Tuning a minibinder against a putative amidase domain

The starting design is a 65-residue, three-helix minibinder that lays its first helix along the target, a putative amidase domain-containing protein from Eubacteriales (possibly just one domain of it). Structures and changes in binding are all predicted here, and none is measured.

Target sequence: MREYAFKHYNNPNKAFYDFTNLGGDCTNFTSQVIHAGGAPMDSEGKYQWYYYSLNNRSPSWTGVMFLYDYLINNDGLGPHGVDSDFFNVTIGDVIQIDFNDDGIFTHSPVVVQPYIKGSGDLYTLTVAARSYDVFNRPILTYPGVKRYIHLTQYFK

Starting binder: RKINWEYYEYMLEMLKKQLKKAKKKGASKKRIKNYKKAIKLLKYAVKYKDEDKLLEFYKDINLFQ

Here is the predicted structure of the unmutated complex.
Amino acid sequence: MREYAFKHYNNPNKAFYDFTNLGGDCTNFTSQVIHAGGAPMDSEGKYQWYYYSLNNRSPSWTGVMFLYDYLINNDGLGPHGVDSDFFNVTIGDVIQIDFNDDGIFTHSPVVVQPYIKGSGDLYTLTVAARSYDVFNRPILTYPGVKRYIHLTQYFK
Amino acid sequence: RKINWEYYEYMLEMLKKQLKKAKKKGASKKRIKNYKKAIKLLKYAVKYKDEDKLLEFYKDINLFQ
């Protein structure tokens, strides 16, 4: 996961469409990182998460709120998640941002370094993201309300 | 072609719930308009099983990121 994020945060994988000019590529990138970590695509279940082409993808692969809904509710193939917090997210977990505190989350960075317990340094929790191409940015440098998603398991 | 229309019916209901939440939290008129547009596109696509309208919904990514 971390290696994929480092390779592609500023060099989009050509197997996927680059959504930078269509509202942002952050969720698409985060889905690619989760998939690179071994999570299978899920196109047959009640909840779906897949990308085969621009016109044959699930909204959960590229959409902030749809990814959250998928991770929290998925009980089949693909990645599973739970609501978590700053101190308990790990590499490959998702942090989503509601910049305006209006209930609408619009950014989905992926964790590339977890908080270092015992350090007392809150800037050790860092993320990678596209559409502002960043690697190793402290999550606390983003304004707004955050929600934290911990990935619990993948089915293969 | 395996389009799971039941999944998109679920997504339509999820969008409607999110719109209600956004209204209660005082989301801007622009954000509310974008949700309404997405709901309208998806509602049509699901009702008529219209693949072109579903594609149009995917291209309206103002709600996704």

The first helix runs from the target's Tyr47 and Gln48, across Pro59, Phe66 and Met65, to a loop bearing Asp101, Asp102 and Ile104. The second helix also meets that loop, while the third lies by the target's Asn55 and Arg57. Each candidate makes substitutions in the running best binder and is compared with it.

What happens on changing tyrosine 7 to tryptophan?

Prediction: The candidate is less likely to bind, by the model. The binder's Tyr7, early in the first helix, rests against the target's Tyr47 and Gln48. With tryptophan, no reliable binding position emerges, perhaps because the larger ring fits poorly there.

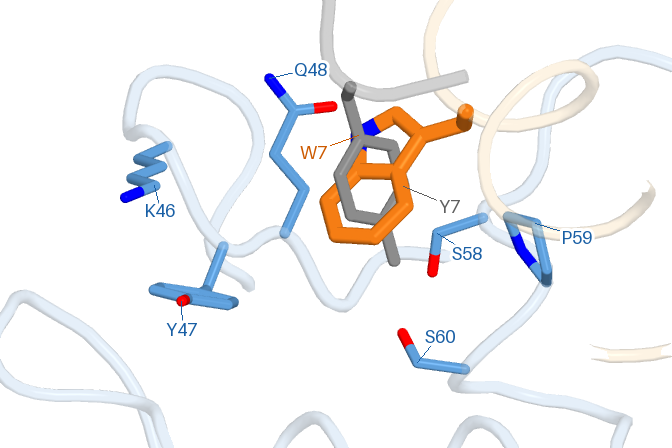
Tyrosine 7 to tryptophan near the target's Tyr47 and Gln48, with the old side chain gray, the new orange and target residues blue. Throughout, dashed lines are the polar contacts of just the one model drawn; the discussion ignores those that don't recur across predictions.

What about tyrosine 7 to histidine, leucine 15 to glutamine, alanine 27 to arginine and isoleucine 61 to threonine?

Prediction: Affinity is expected to fall. The binder's placement becomes uncertain. Besides altering Tyr7, this set replaces Leu15, which covers the target's Met65 and Phe66, and loop residue Ala27, beside the target's Asp102; the binder's Ile61 has no consistent contact. Polar glutamine may suit the greasy patch poorly, but no substitution is isolated.

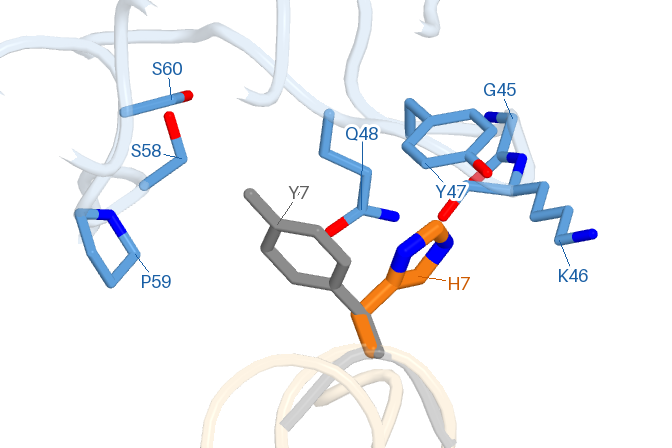
Tyrosine 7 to histidine, overlaid on the earlier pose near the target's Tyr47 and Gln48.

How does tyrosine 7 to glutamate fare with alanine 27 to leucine?

Prediction: Computed affinity is lower. The model cannot place this candidate with confidence. Glutamate gives up the ring lying against the target's Tyr47, and leucine adds bulk by the target's Asp102; either could be responsible.

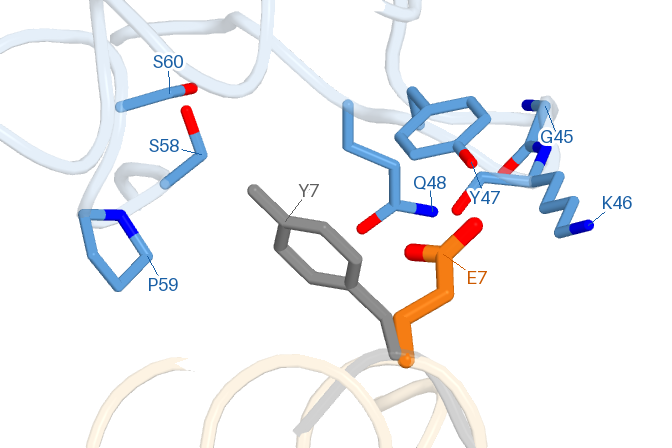
Tyrosine 7 to glutamate, overlaid on the earlier pose near the target's Tyr47 and Gln48.

What follows from lysine 2 to tryptophan and methionine 14 to asparagine?

Prediction: The pair is expected to reduce affinity. The binder's Lys2 has no lasting contact, whereas its Met14, midway along the first helix, lies against the target's Phe66 and Asp69. No dependable arrangement is found, possibly because short, polar asparagine covers Phe66 poorly, though tryptophan may contribute.

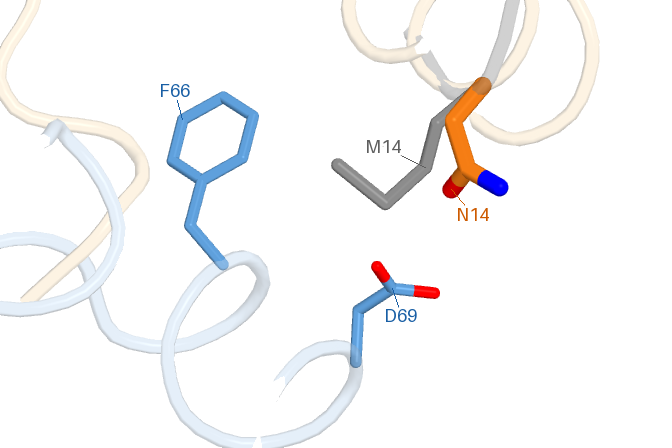
Methionine 14 to asparagine, overlaid on the earlier pose near the target's Phe66 and Asp69.

Is there room for alanine 22 to arginine?

Prediction: This candidate is less likely to bind, by the model. The binder's Ala22, late in the first helix, sits against the target's Ile104. Arginine leaves the binding position unresolved, suggesting that a long, charged side chain fits this close hydrophobic contact badly, despite the aspartates nearby.

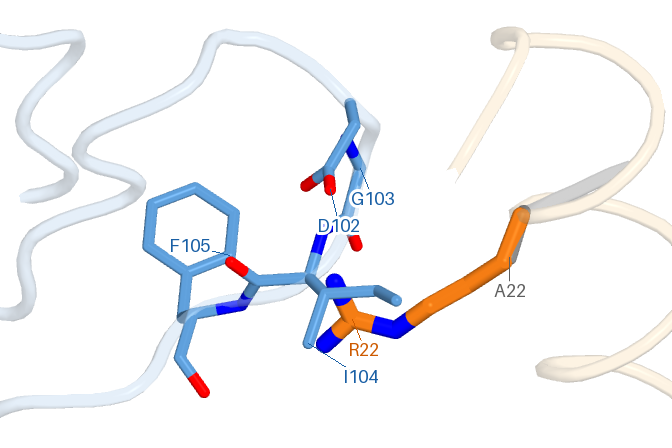
Alanine 22 to arginine, overlaid on the earlier pose near the target's Asp102 and Ile104.

What do tyrosine 7 to phenylalanine and phenylalanine 64 to tryptophan do?

Prediction: Modelled affinity is lower. Binder position 7 loses only a hydroxyl, while Phe64, in the third helix, merely grazes the target's Val64 and Phe66 before being enlarged. The resulting complex is too uncertain for contacts to explain the loss.

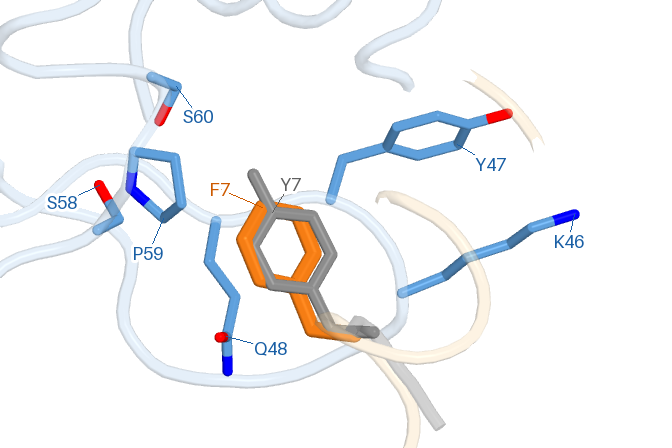
Tyrosine 7 to phenylalanine near the target's Tyr47, Gln48 and Pro59.

What comes of methionine 14 to leucine with asparagine 62 to glutamine?

Prediction: They are expected to enhance affinity, and this becomes the running best. The binder's Leu14 keeps the target's Phe66 and Asp69 and adds Met65. In the third helix, Asn62 has no stable contact, but Gln62 reaches the target's Phe19 and Leu22 and hydrogen-bonds to its Arg57 and Thr62. The extra length plausibly helps, although credit cannot be divided and the binder's Tyr58 and Gln65 lose hydrogen bonds.

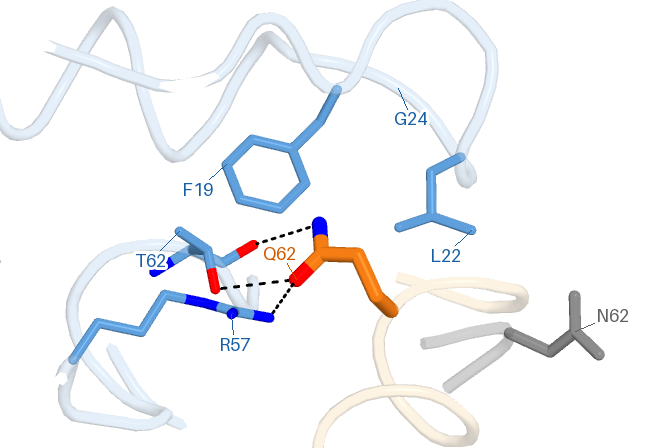
Asparagine 62 to glutamine near the target's Phe19, Leu22, Arg57 and Thr62, with the old binder overlaid on the new pose.

How about leucine 15 to glutamate and leucine 63 to phenylalanine?

Prediction: Computed affinity is far lower. The binder's Leu15 lies on the target's Met65 and Phe66, and its Leu63 on the target's Leu22. The candidate finds no convincing placement. Burying a charge at position 15 is a likely cost, though the bulkier residue at 63 could also matter.

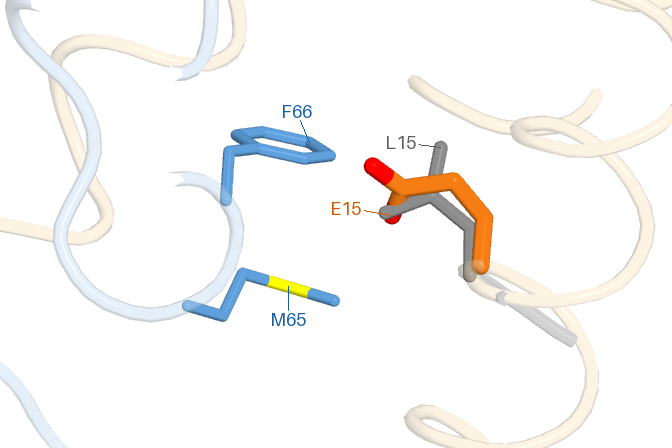
Leucine 15 to glutamate, overlaid on the earlier pose near the target's Met65 and Phe66.

What is the effect of methionine 11 to isoleucine, glutamine 18 to phenylalanine, tyrosine 58 to leucine and leucine 63 to methionine?

Prediction: The candidate is far more likely to bind, by the model, and all four are carried forward. The binder's Phe18 trades glutamine's hydrogen bond to the target's Gly103 backbone for contact with Phe66, while staying on Met65. Ile11 retains the target's Pro59 and Phe66, and Met63 retains its Leu22. Leu58 stays on the target's Pro59 and gains a backbone hydrogen bond to Arg57. Other binder residues lose Met65. An aromatic ring on this hydrophobic patch is an appealing explanation, but it is never tested alone.

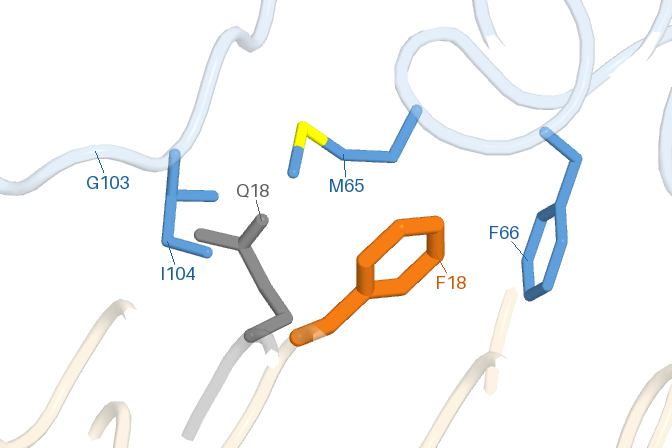
Glutamine 18 to phenylalanine near the target's Met65, Phe66 and Gly103.

What if the substitutions are tyrosine 8 to phenylalanine and tyrosine 35 to asparagine?

Prediction: Expected affinity is much lower. The binder's Phe8 still meets the target's Pro59, but Asn35, in the second helix, loses tyrosine's contact with the target's Ile104. That points toward position 35 without proving it.

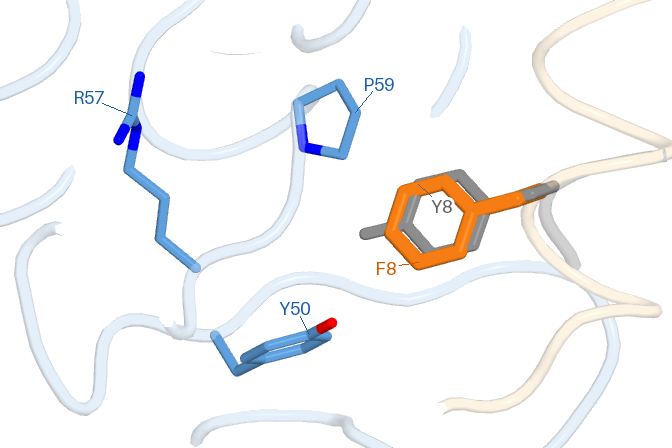
Tyrosine 8 to phenylalanine near the target's Tyr50, Arg57 and Pro59.

Does leucine 55 to asparagine matter?

Prediction: Modelled affinity is about the same, so leucine stays. Either side chain at this third-helix position touches the target's Asn55, suggesting that the contact need not be hydrophobic.

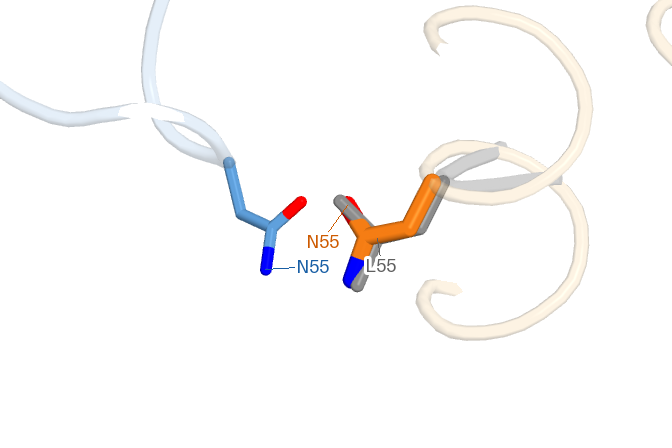
Leucine 55 to asparagine beside the target's Asn55.

Where do tyrosine 7 to phenylalanine, leucine 14 to glutamine, lysine 59 to leucine and isoleucine 61 to glutamine lead?

Prediction: Together they are expected to reduce affinity. The binder's Phe7 keeps the target's Gln48 and Pro59 and adds Ser58, but both new glutamines lose the target's Phe66, with Gln61 turning to its Asn21 and Leu22. Binder position 59 exchanges the target's Leu22 for Leu54, and Gln62 loses its hold on the target's Phe19 and Leu22. Uncovering Phe66 may be part of the cost.

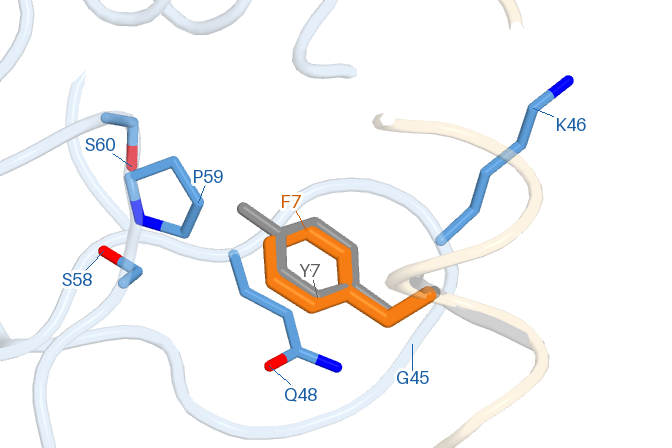
Tyrosine 7 to phenylalanine near the target's Gln48, Ser58 and Pro59.

What does asparagine 4 to aspartate do?

Prediction: Computed affinity is higher, and aspartate joins the running best. In the binder's opening loop, Asn4 only brushes the target's Gly45 and Gln48. Asp4 hydrogen-bonds to Gln48, probably because a carboxylate is a strong acceptor, and the binder's Tyr7 gains contact with the target's Ser58.

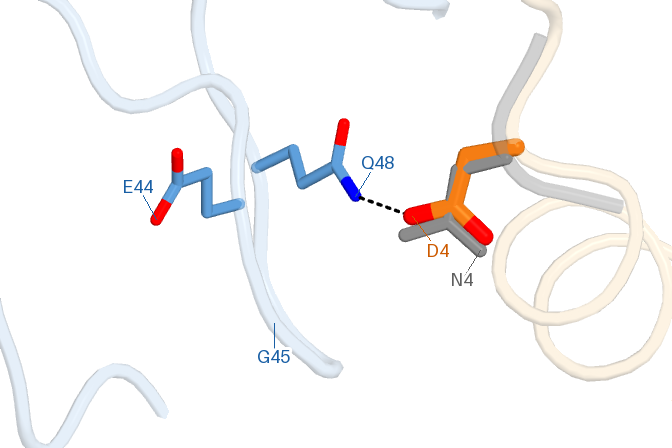
Asparagine 4 to aspartate near the target's Gly45 and Gln48.

And arginine 1 to methionine with phenylalanine 64 to methionine?

Prediction: Binding is more likely, by the model, and both are kept. The binder's Met1 touches the target's Asn56 just as arginine does, and neither residue at binder position 64 holds a consistent contact. The contacts leave this gain unexplained.

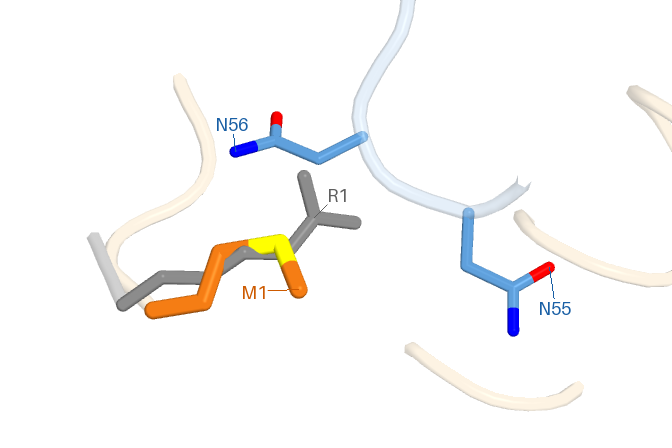
Arginine 1 to methionine near the target's Asn55 and Asn56.

What about reversing a charge, with lysine 59 to glutamate?

Prediction: Expected affinity is essentially unchanged, and lysine remains. Both side chains only skim the target's Leu22 and Arg57 from the third helix, which may be why charge matters little.

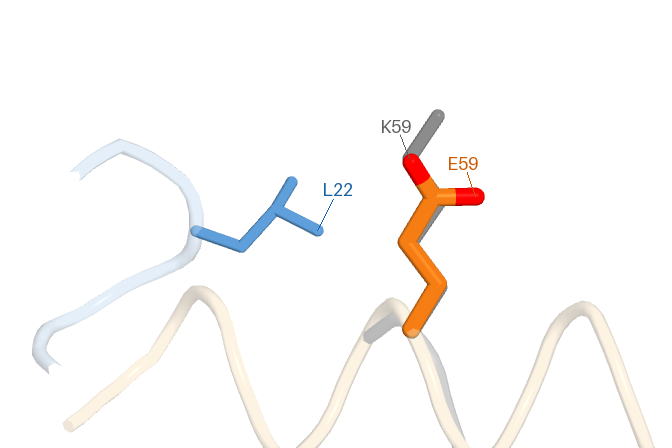
Lysine 59 to glutamate near the target's Leu22.

How does lysine 25 to arginine compare?

Prediction: Modelled affinity holds about level, so the substitution is not kept. At the end of the first helix, both residues form a salt bridge with the target's Asp101 and touch Asp102. Arginine adds a hydrogen bond to the Asp101 backbone and contact with Gly103, apparently to little benefit.

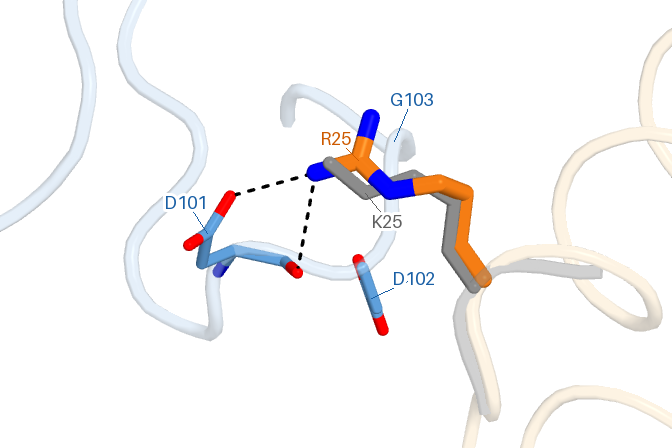
Lysine 25 to arginine near the target's Asp101, Asp102 and Gly103.

The best design overall carries Met1, Asp4, Ile11, Leu14, Phe18, Leu58, Gln62, Met63 and Met64. Its interface is confidently modelled, and its predicted affinity is far higher than that of the start.

Final binder: MKIDWEYYEYILELLKKFLKKAKKKGASKKRIKNYKKAIKLLKYAVKYKDEDKLLEFLKDIQMMQ

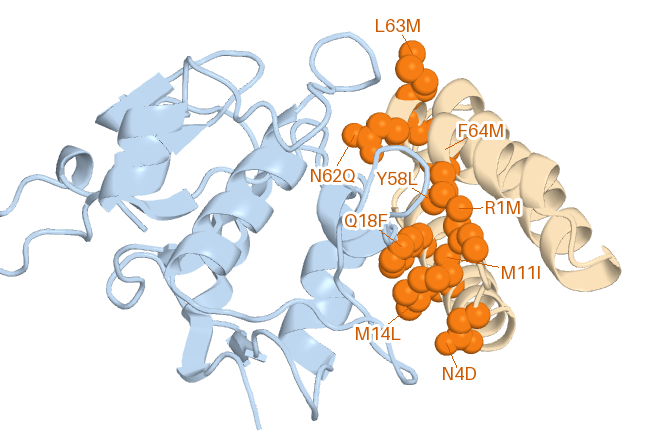
The final complex, with the target pale blue, the binder pale orange and side chains that differ from the start as orange spheres.

The predictions favor a hydrophobic center over the target's Pro59, Met65 and Phe66, supplied by the binder's Ile11, Leu14, Leu15, Phe18, Leu58 and Ile61. They also favor keeping Tyr7 by the target's Gln48, and small Ala22 and aromatic Tyr35 against its Ile104. Around this center, the preferred design puts an acceptor at binder position 4 for the target's Gln48, a long amide at 62 for its Thr62, and positive residues at 25 and 31 for its Asp101 and Asp102. Binder positions 55 and 59 appear tolerant.

The predictions argue against tryptophan at binder position 7 and arginine at 22. Polar or charged residues at 14, 15, 35 and 61 also look best avoided, though that evidence comes only from combined substitutions.